Substitutions in a minibinder against a Spiroplasma rhodanese domain-containing protein

The target, a rhodanese domain-containing protein from Spiroplasma: MQWLDYVLKFIERIFKTNSFKRKYKTKSEKKFLKILKSKNWQVVDLRNNVSYQEKHIIDSINVPVVGFNYNYYRKIDKNKKILLVNKNYRSNLDIYNTLKVKGFKVYILYTNFDQLCQNPQVDNHTRLFIYK

The starting 85-residue minibinder: SNEEDLSPEDRELIRVIRRLLRFLEEYVFEGDFDVPPELRRRARRLFRRWRRIRRSGRFDRRALDRLYTRALYAAFDLIEFMENN

A model of the two together, with the target as the first chain:
């Protein structure tokens, strides 16, 4: 759909502004592959468990938005830099704020999971449970 | 007062607010989406607040920052609605 491409470009422009960066730390898709290779980073996938099981980034952990406040402290390593990956951008802002208040080094990937996986280099670092 | 009297930071904040509000106007009021009434009410309040700021000519940083945050949240809520409907 034509509006989807416009919306994705709009989101990218917002993420790149200093106004946004003063409130939220972000990482670009270009930095993502470097982050995957670093043991100082943990990719946290906020999608529901069904979506995660179908396809997810290798070595990522799943801490769904539903129930996040009850689960994060047992799953997320405070000694690592945290990269949030999600389908939806709005919940990223809420989860970012929660983790920042708790003293985590947290960053938002400024593209969603579906767009991220359109990059073949990223797609090569995913695990699939269902083959088509 | 005018944009030359505003800090570069405030001028950018105003540009981003305008961009967020234009996005909301296009998809909440002029688009084909059956947008939730609550989101439509939020958008109307944001436009009224922005008009009030513009008419006053006083670009108070707290007021701008509050408007920015609310507009950002509304825009992202709209995007999520559009992606799921």

The site is largely helical. It combines a hydrophobic stretch of the target, running from Trp3 to Phe20 and bordered by Arg13, Arg22 and Lys23, with a patch around Asn88, Arg90 and Leu93. The binder meets it with its first and third helices.

All structures and binding effects here are a model's estimates, not measurements. Each variant is compared with the incumbent, the best design so far.

Glu80Asp shortens an acid on the binder's third helix that rests against target Asn88. Computed binding goes down. Asp80 hydrogen-bonds to Asn88 and forms a salt bridge with target Arg90, as does binder Glu83. However, binder Tyr73 and Asp77 lose their packing against Arg90, and Phe76 leaves target Tyr89, losses that may outweigh the gains.

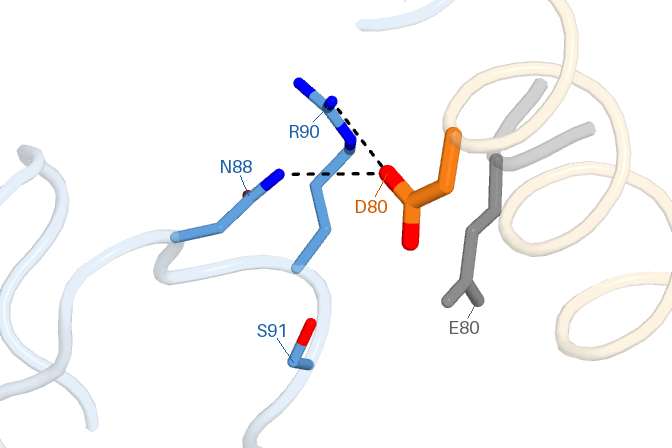
Glu80Asp near target Asn88, Arg90 and Ser91, with the old side chain gray, the new one orange and target residues blue. In every panel, a dashed line is a polar contact in that particular model; some don't hold up in repeat predictions, and the text doesn't count them.

Asp65His replaces a third-helix acid that only grazes target Lys23. The variant is a far poorer predicted binder, and the model cannot place it reliably. Negative charge near that lysine may matter more than the faint contact suggests.

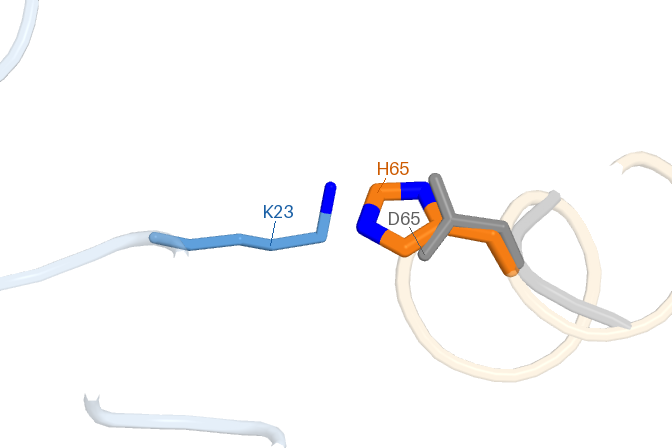
Asp65His overlaid on the incumbent's pose, with target Lys23.

Glu12Ser changes a first-helix residue that hydrogen-bonds to target Ser19 and to the backbone of Asn18 and Ser19. Computed binding drops sharply, leaving no dependable pose. Serine is probably too short to reach those partners.

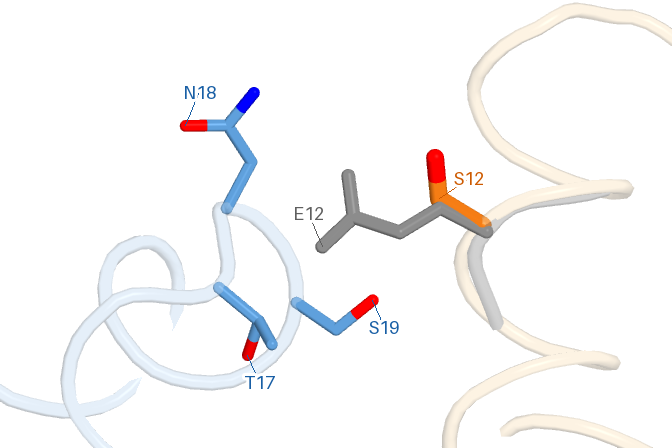
Glu12Ser overlaid on the incumbent's pose, with target Thr17, Asn18 and Ser19.

Glu83Asp trims a residue near the end of the third helix that brushes target Trp3. It is predicted to weaken binding greatly, and the binder's position becomes uncertain. So light a contact does not explain the loss.

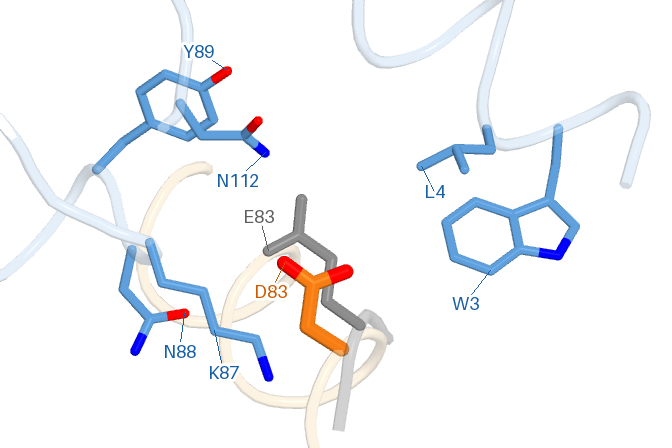
Glu83Asp overlaid on the incumbent's pose, with target Trp3, Leu4, Lys87, Asn88, Tyr89 and Asn112.

Tyr68Leu removes a third-helix ring that lies against target Ser19 and Lys23 and hydrogen-bonds to the backbone of Phe20. The variant is far inferior by the score, with no trustworthy placement. Leucine has neither the flat ring nor the hydroxyl that likely secure this spot.

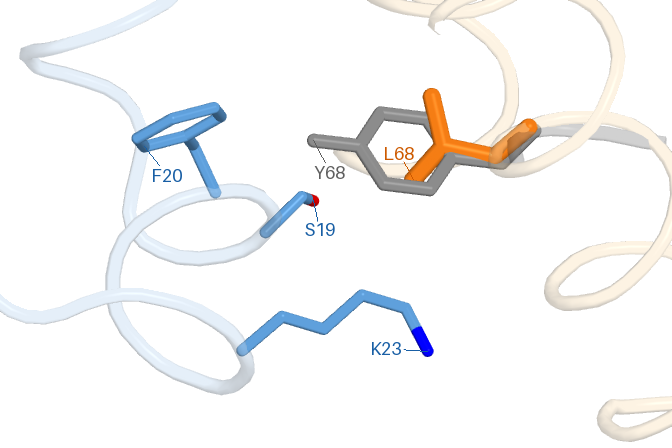
Tyr68Leu overlaid on the incumbent's pose, with target Ser19, Phe20 and Lys23.

Glu26Trp puts a large aromatic on the first helix, where glutamate skims target Tyr6. This is expected to be a much weaker binder, and its docking is unresolved. The original contact offers little explanation.

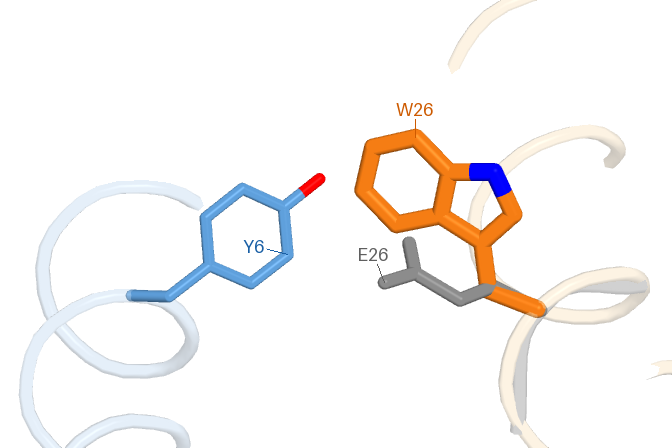
Glu26Trp overlaid on the incumbent's pose, with target Tyr6.

Phe23Leu shrinks a first-helix side chain nestled against target Tyr6, Val7 and Phe10. Computed binding falls steeply, and no reliable complex emerges. Leucine is hydrophobic too, but probably covers this surface less fully.

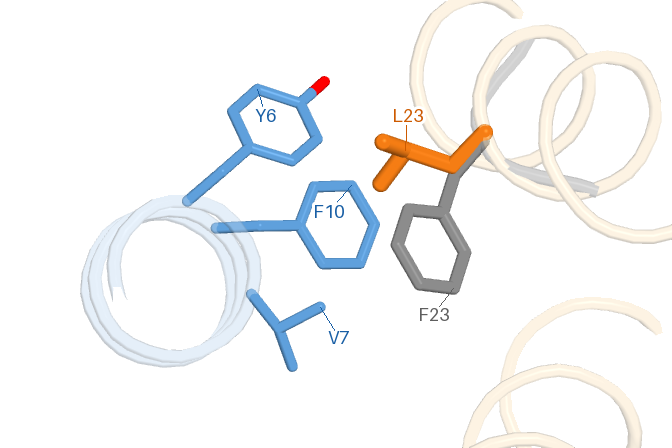
Phe23Leu overlaid on the incumbent's pose, with target Tyr6, Val7 and Phe10.

Phe23His offers the same target residues a smaller, polar ring. The result is a far poorer predicted binder. It adopts a different pose, in which His23 hydrogen-bonds to target Glu12 and touches target Phe15. Together with the leucine result, this suggests that the original patch needs a ring both large and nonpolar.

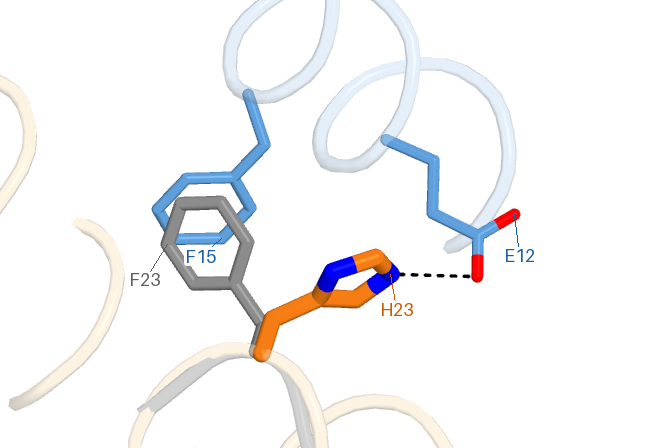
Phe23His near target Glu12 and Phe15, with the incumbent overlaid on the variant's pose.

Glu12Lys reverses the charge of the binder residue bonded to target Asn18 and Ser19. The substitution is predicted to weaken binding severely, and the model settles on no credible arrangement. Lysine has length but cannot accept hydrogen bonds, so the position appears to need both reach and an acceptor.

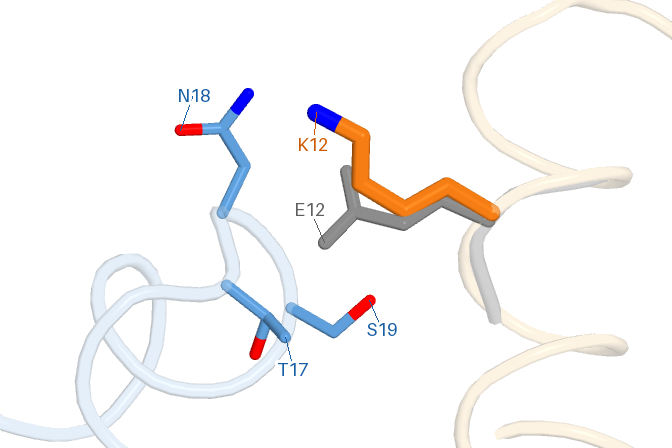
Glu12Lys overlaid on the incumbent's pose, with target Thr17, Asn18 and Ser19.

Arg19Glu reverses a charge on the first helix, where arginine lies against target Phe10 and Arg13. Computed binding goes up, and this variant becomes the incumbent. Glu19 forms a salt bridge with Arg13 and gives up the packing against Phe10. Relief of the repulsion between the arginines is a likely cause.

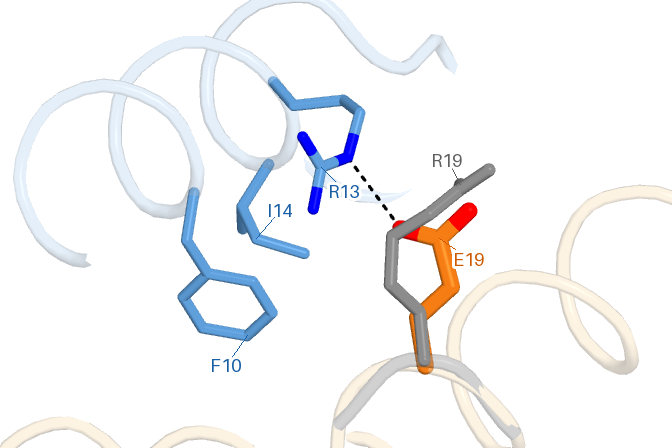
Arg19Glu near target Phe10, Arg13 and Ile14.

Tyr73Arg replaces a third-helix ring resting on target Arg90 and Leu93. By the score, the variant is far inferior to the new incumbent. Arg73 forms a salt bridge with target Asp94, and binder Leu72 reaches target Tyr24, but neither seems to make up for the ring's lost packing.

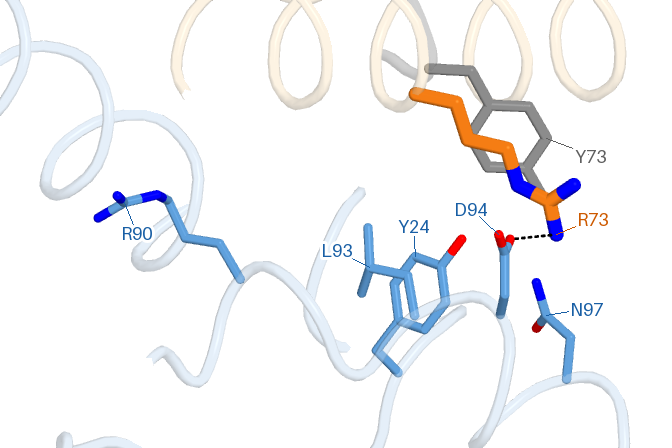
Tyr73Arg near target Tyr24, Arg90, Leu93, Asp94 and Asn97.

Glu80Arg puts a positive charge where the binder meets target Asn88. Computed binding is essentially unchanged, so the incumbent stays. Arg80 touches Asn88 and Arg90 and hydrogen-bonds to Ser91, perhaps offsetting the cost of sitting beside Arg90's like charge.

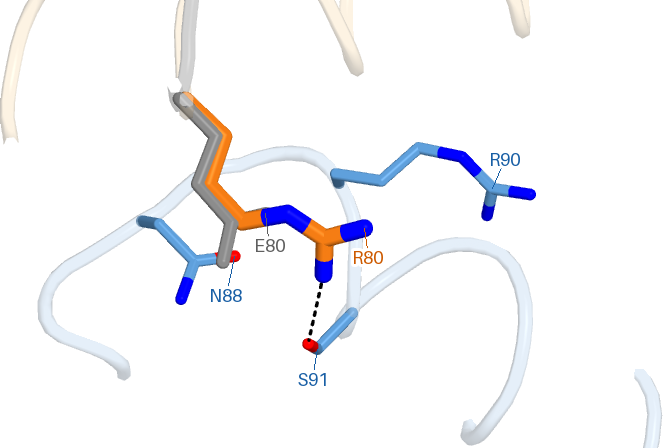
Glu80Arg near target Asn88, Arg90 and Ser91.

Glu19Gln neutralizes the binder acid paired with target Arg13. The variant is about level by the score, and Glu19 is kept. Gln19 only grazes target Phe10, Arg13 and Ile14. Since the salt bridge appears dispensable, the earlier gain probably comes mainly from removing the arginine.

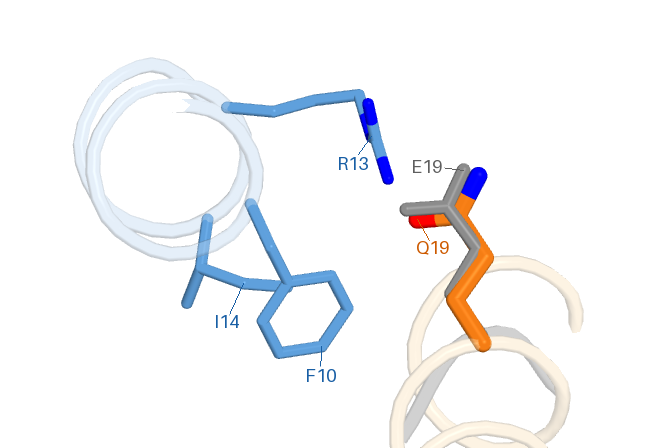
Glu19Gln near target Phe10, Arg13 and Ile14.

Glu80Gln removes the charge beside target Asn88 while preserving side-chain length. Predicted binding holds steady, and the incumbent remains. Gln80 keeps the Asn88 contact, suggesting that glutamate's charge contributes little here.

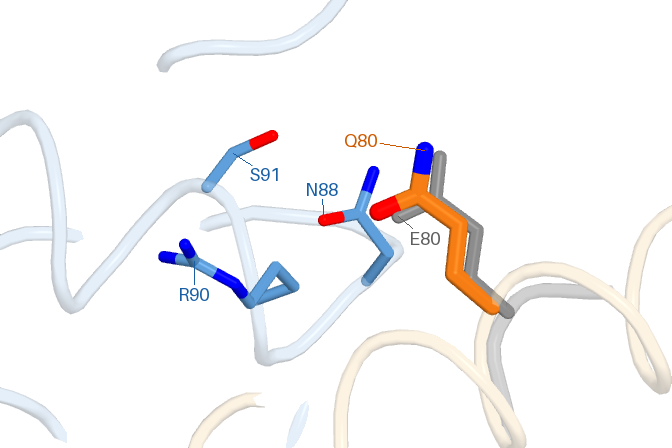
Glu80Gln near target Asn88, Arg90 and Ser91.

Tyr68Ile puts a branched aliphatic residue in place of the ring that meets target Ser19, Lys23 and the Phe20 backbone. A much weaker binder is expected. Ile68 touches only Phe20, without the hydrogen bond, although binder Tyr73 now bonds to target Asp94 and Phe76 reaches target Ile11. As with leucine, hydrophobicity alone seems insufficient.

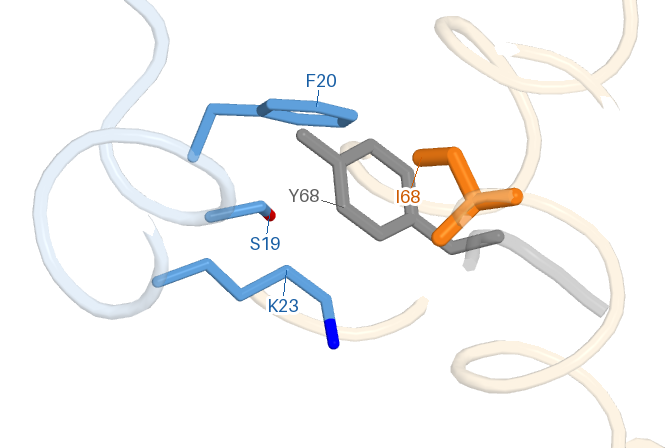
Tyr68Ile near target Ser19, Phe20 and Lys23.

Tyr73Ala strips away the binder ring covering target Arg90 and Leu93. Computed binding goes down a long way. Ala73 makes no lasting contact, binder Asp77 loses its salt bridge with Arg90, and Phe76 leaves target Tyr89. New contacts with target Lys23, Tyr24 and Ser91 do not compensate. The tyrosine may support its neighbors' interactions as well as its own.

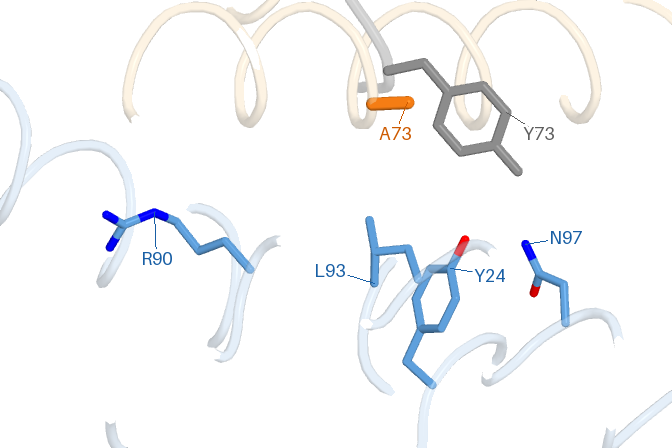
Tyr73Ala near target Tyr24, Arg90, Leu93 and Asn97.

Leu72Phe enlarges a third-helix residue seated against target Phe20 and Leu93. It is predicted to weaken binding substantially. Phe72 additionally reaches target Ile14 and Tyr24, and binder Tyr73, Phe76 and Ile79 gain contacts. Yet Tyr68 loses its backbone hydrogen bond, Phe76 leaves target Leu93, and Asp77 no longer packs against target Arg90. The extra bulk probably displaces well-fitted neighbors.

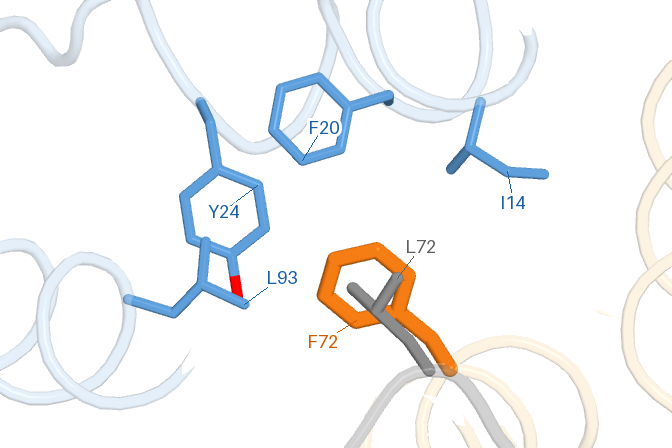
Leu72Phe near target Ile14, Phe20, Tyr24 and Leu93.

Glu80Asp again shortens the acid beside target Asn88, now in a binder carrying Glu19. This time the variant is a better predicted binder and becomes the incumbent. Asp80 lies against Asn88 and Tyr89 and hydrogen-bonds to the backbone of Tyr89 and Arg90. Binder Asp65 gains a salt bridge with target Lys23, and Phe76 adds target Ile11 and Phe20. The short acid apparently helps when it engages the backbone and leaves the packing around Arg90 intact. The contacts do not explain how the distant Arg19Glu permits this.

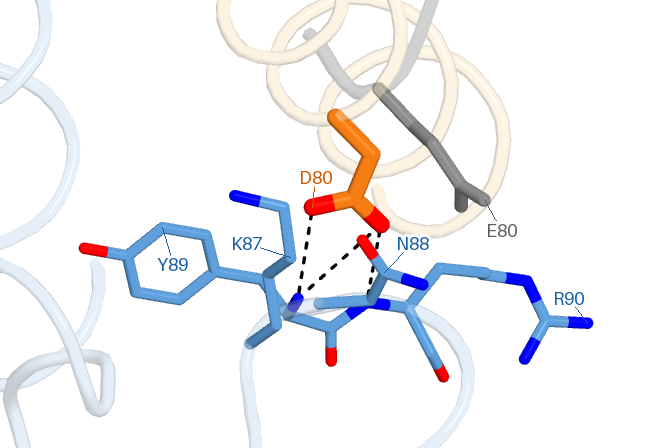
Glu80Asp near target Lys87, Asn88, Tyr89 and Arg90.

The best design overall carries Arg19Glu and Glu80Asp. It is expected to be a much stronger binder than the start, and its interface is predicted with confidence.

Its sequence: SNEEDLSPEDRELIRVIRELLRFLEEYVFEGDFDVPPELRRRARRLFRRWRRIRRSGRFDRRALDRLYTRALYAAFDLIDFMENN

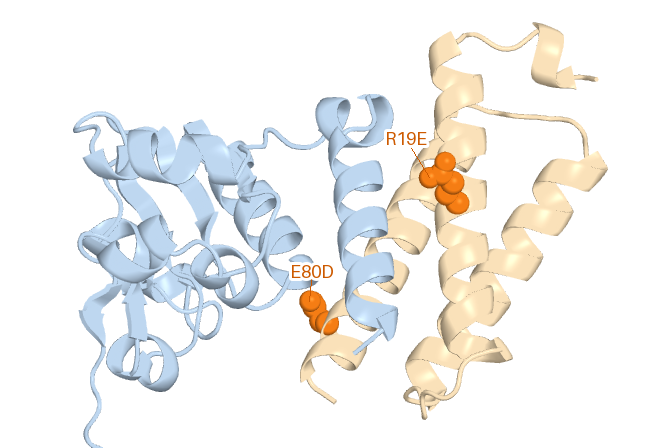
The whole final complex, with the target pale blue, the binder pale orange and the side chains that differ from the start as orange spheres.

For this target, the predictions favor a closely fitted hydrophobic center. The binder needs a large nonpolar ring at position 23 against target Val7 and Phe10, tyrosine at 68 reaching the Phe20 backbone, leucine rather than phenylalanine at 72, and tyrosine at 73 over Arg90 and Leu93. Binder Leu20, Phe76 and Ile79 also cover this surface, and Asp77 pairs with target Arg90, though none of these is tested by substitution.

Around that center, the predictions favor glutamate at binder position 12 for the backbone of target Asn18 and Ser19, aspartate at 65 near Lys23, and glutamate or glutamine at 19 beside Arg13. Position 80 tolerates several polar residues but, with Glu19 present, does best with aspartate. They disfavor arginine at 19, trading the interface rings for smaller or charged side chains, and added bulk at 72. Even lightly touching positions call for care, since tryptophan at 26 and aspartate at 83 both carry large predicted costs.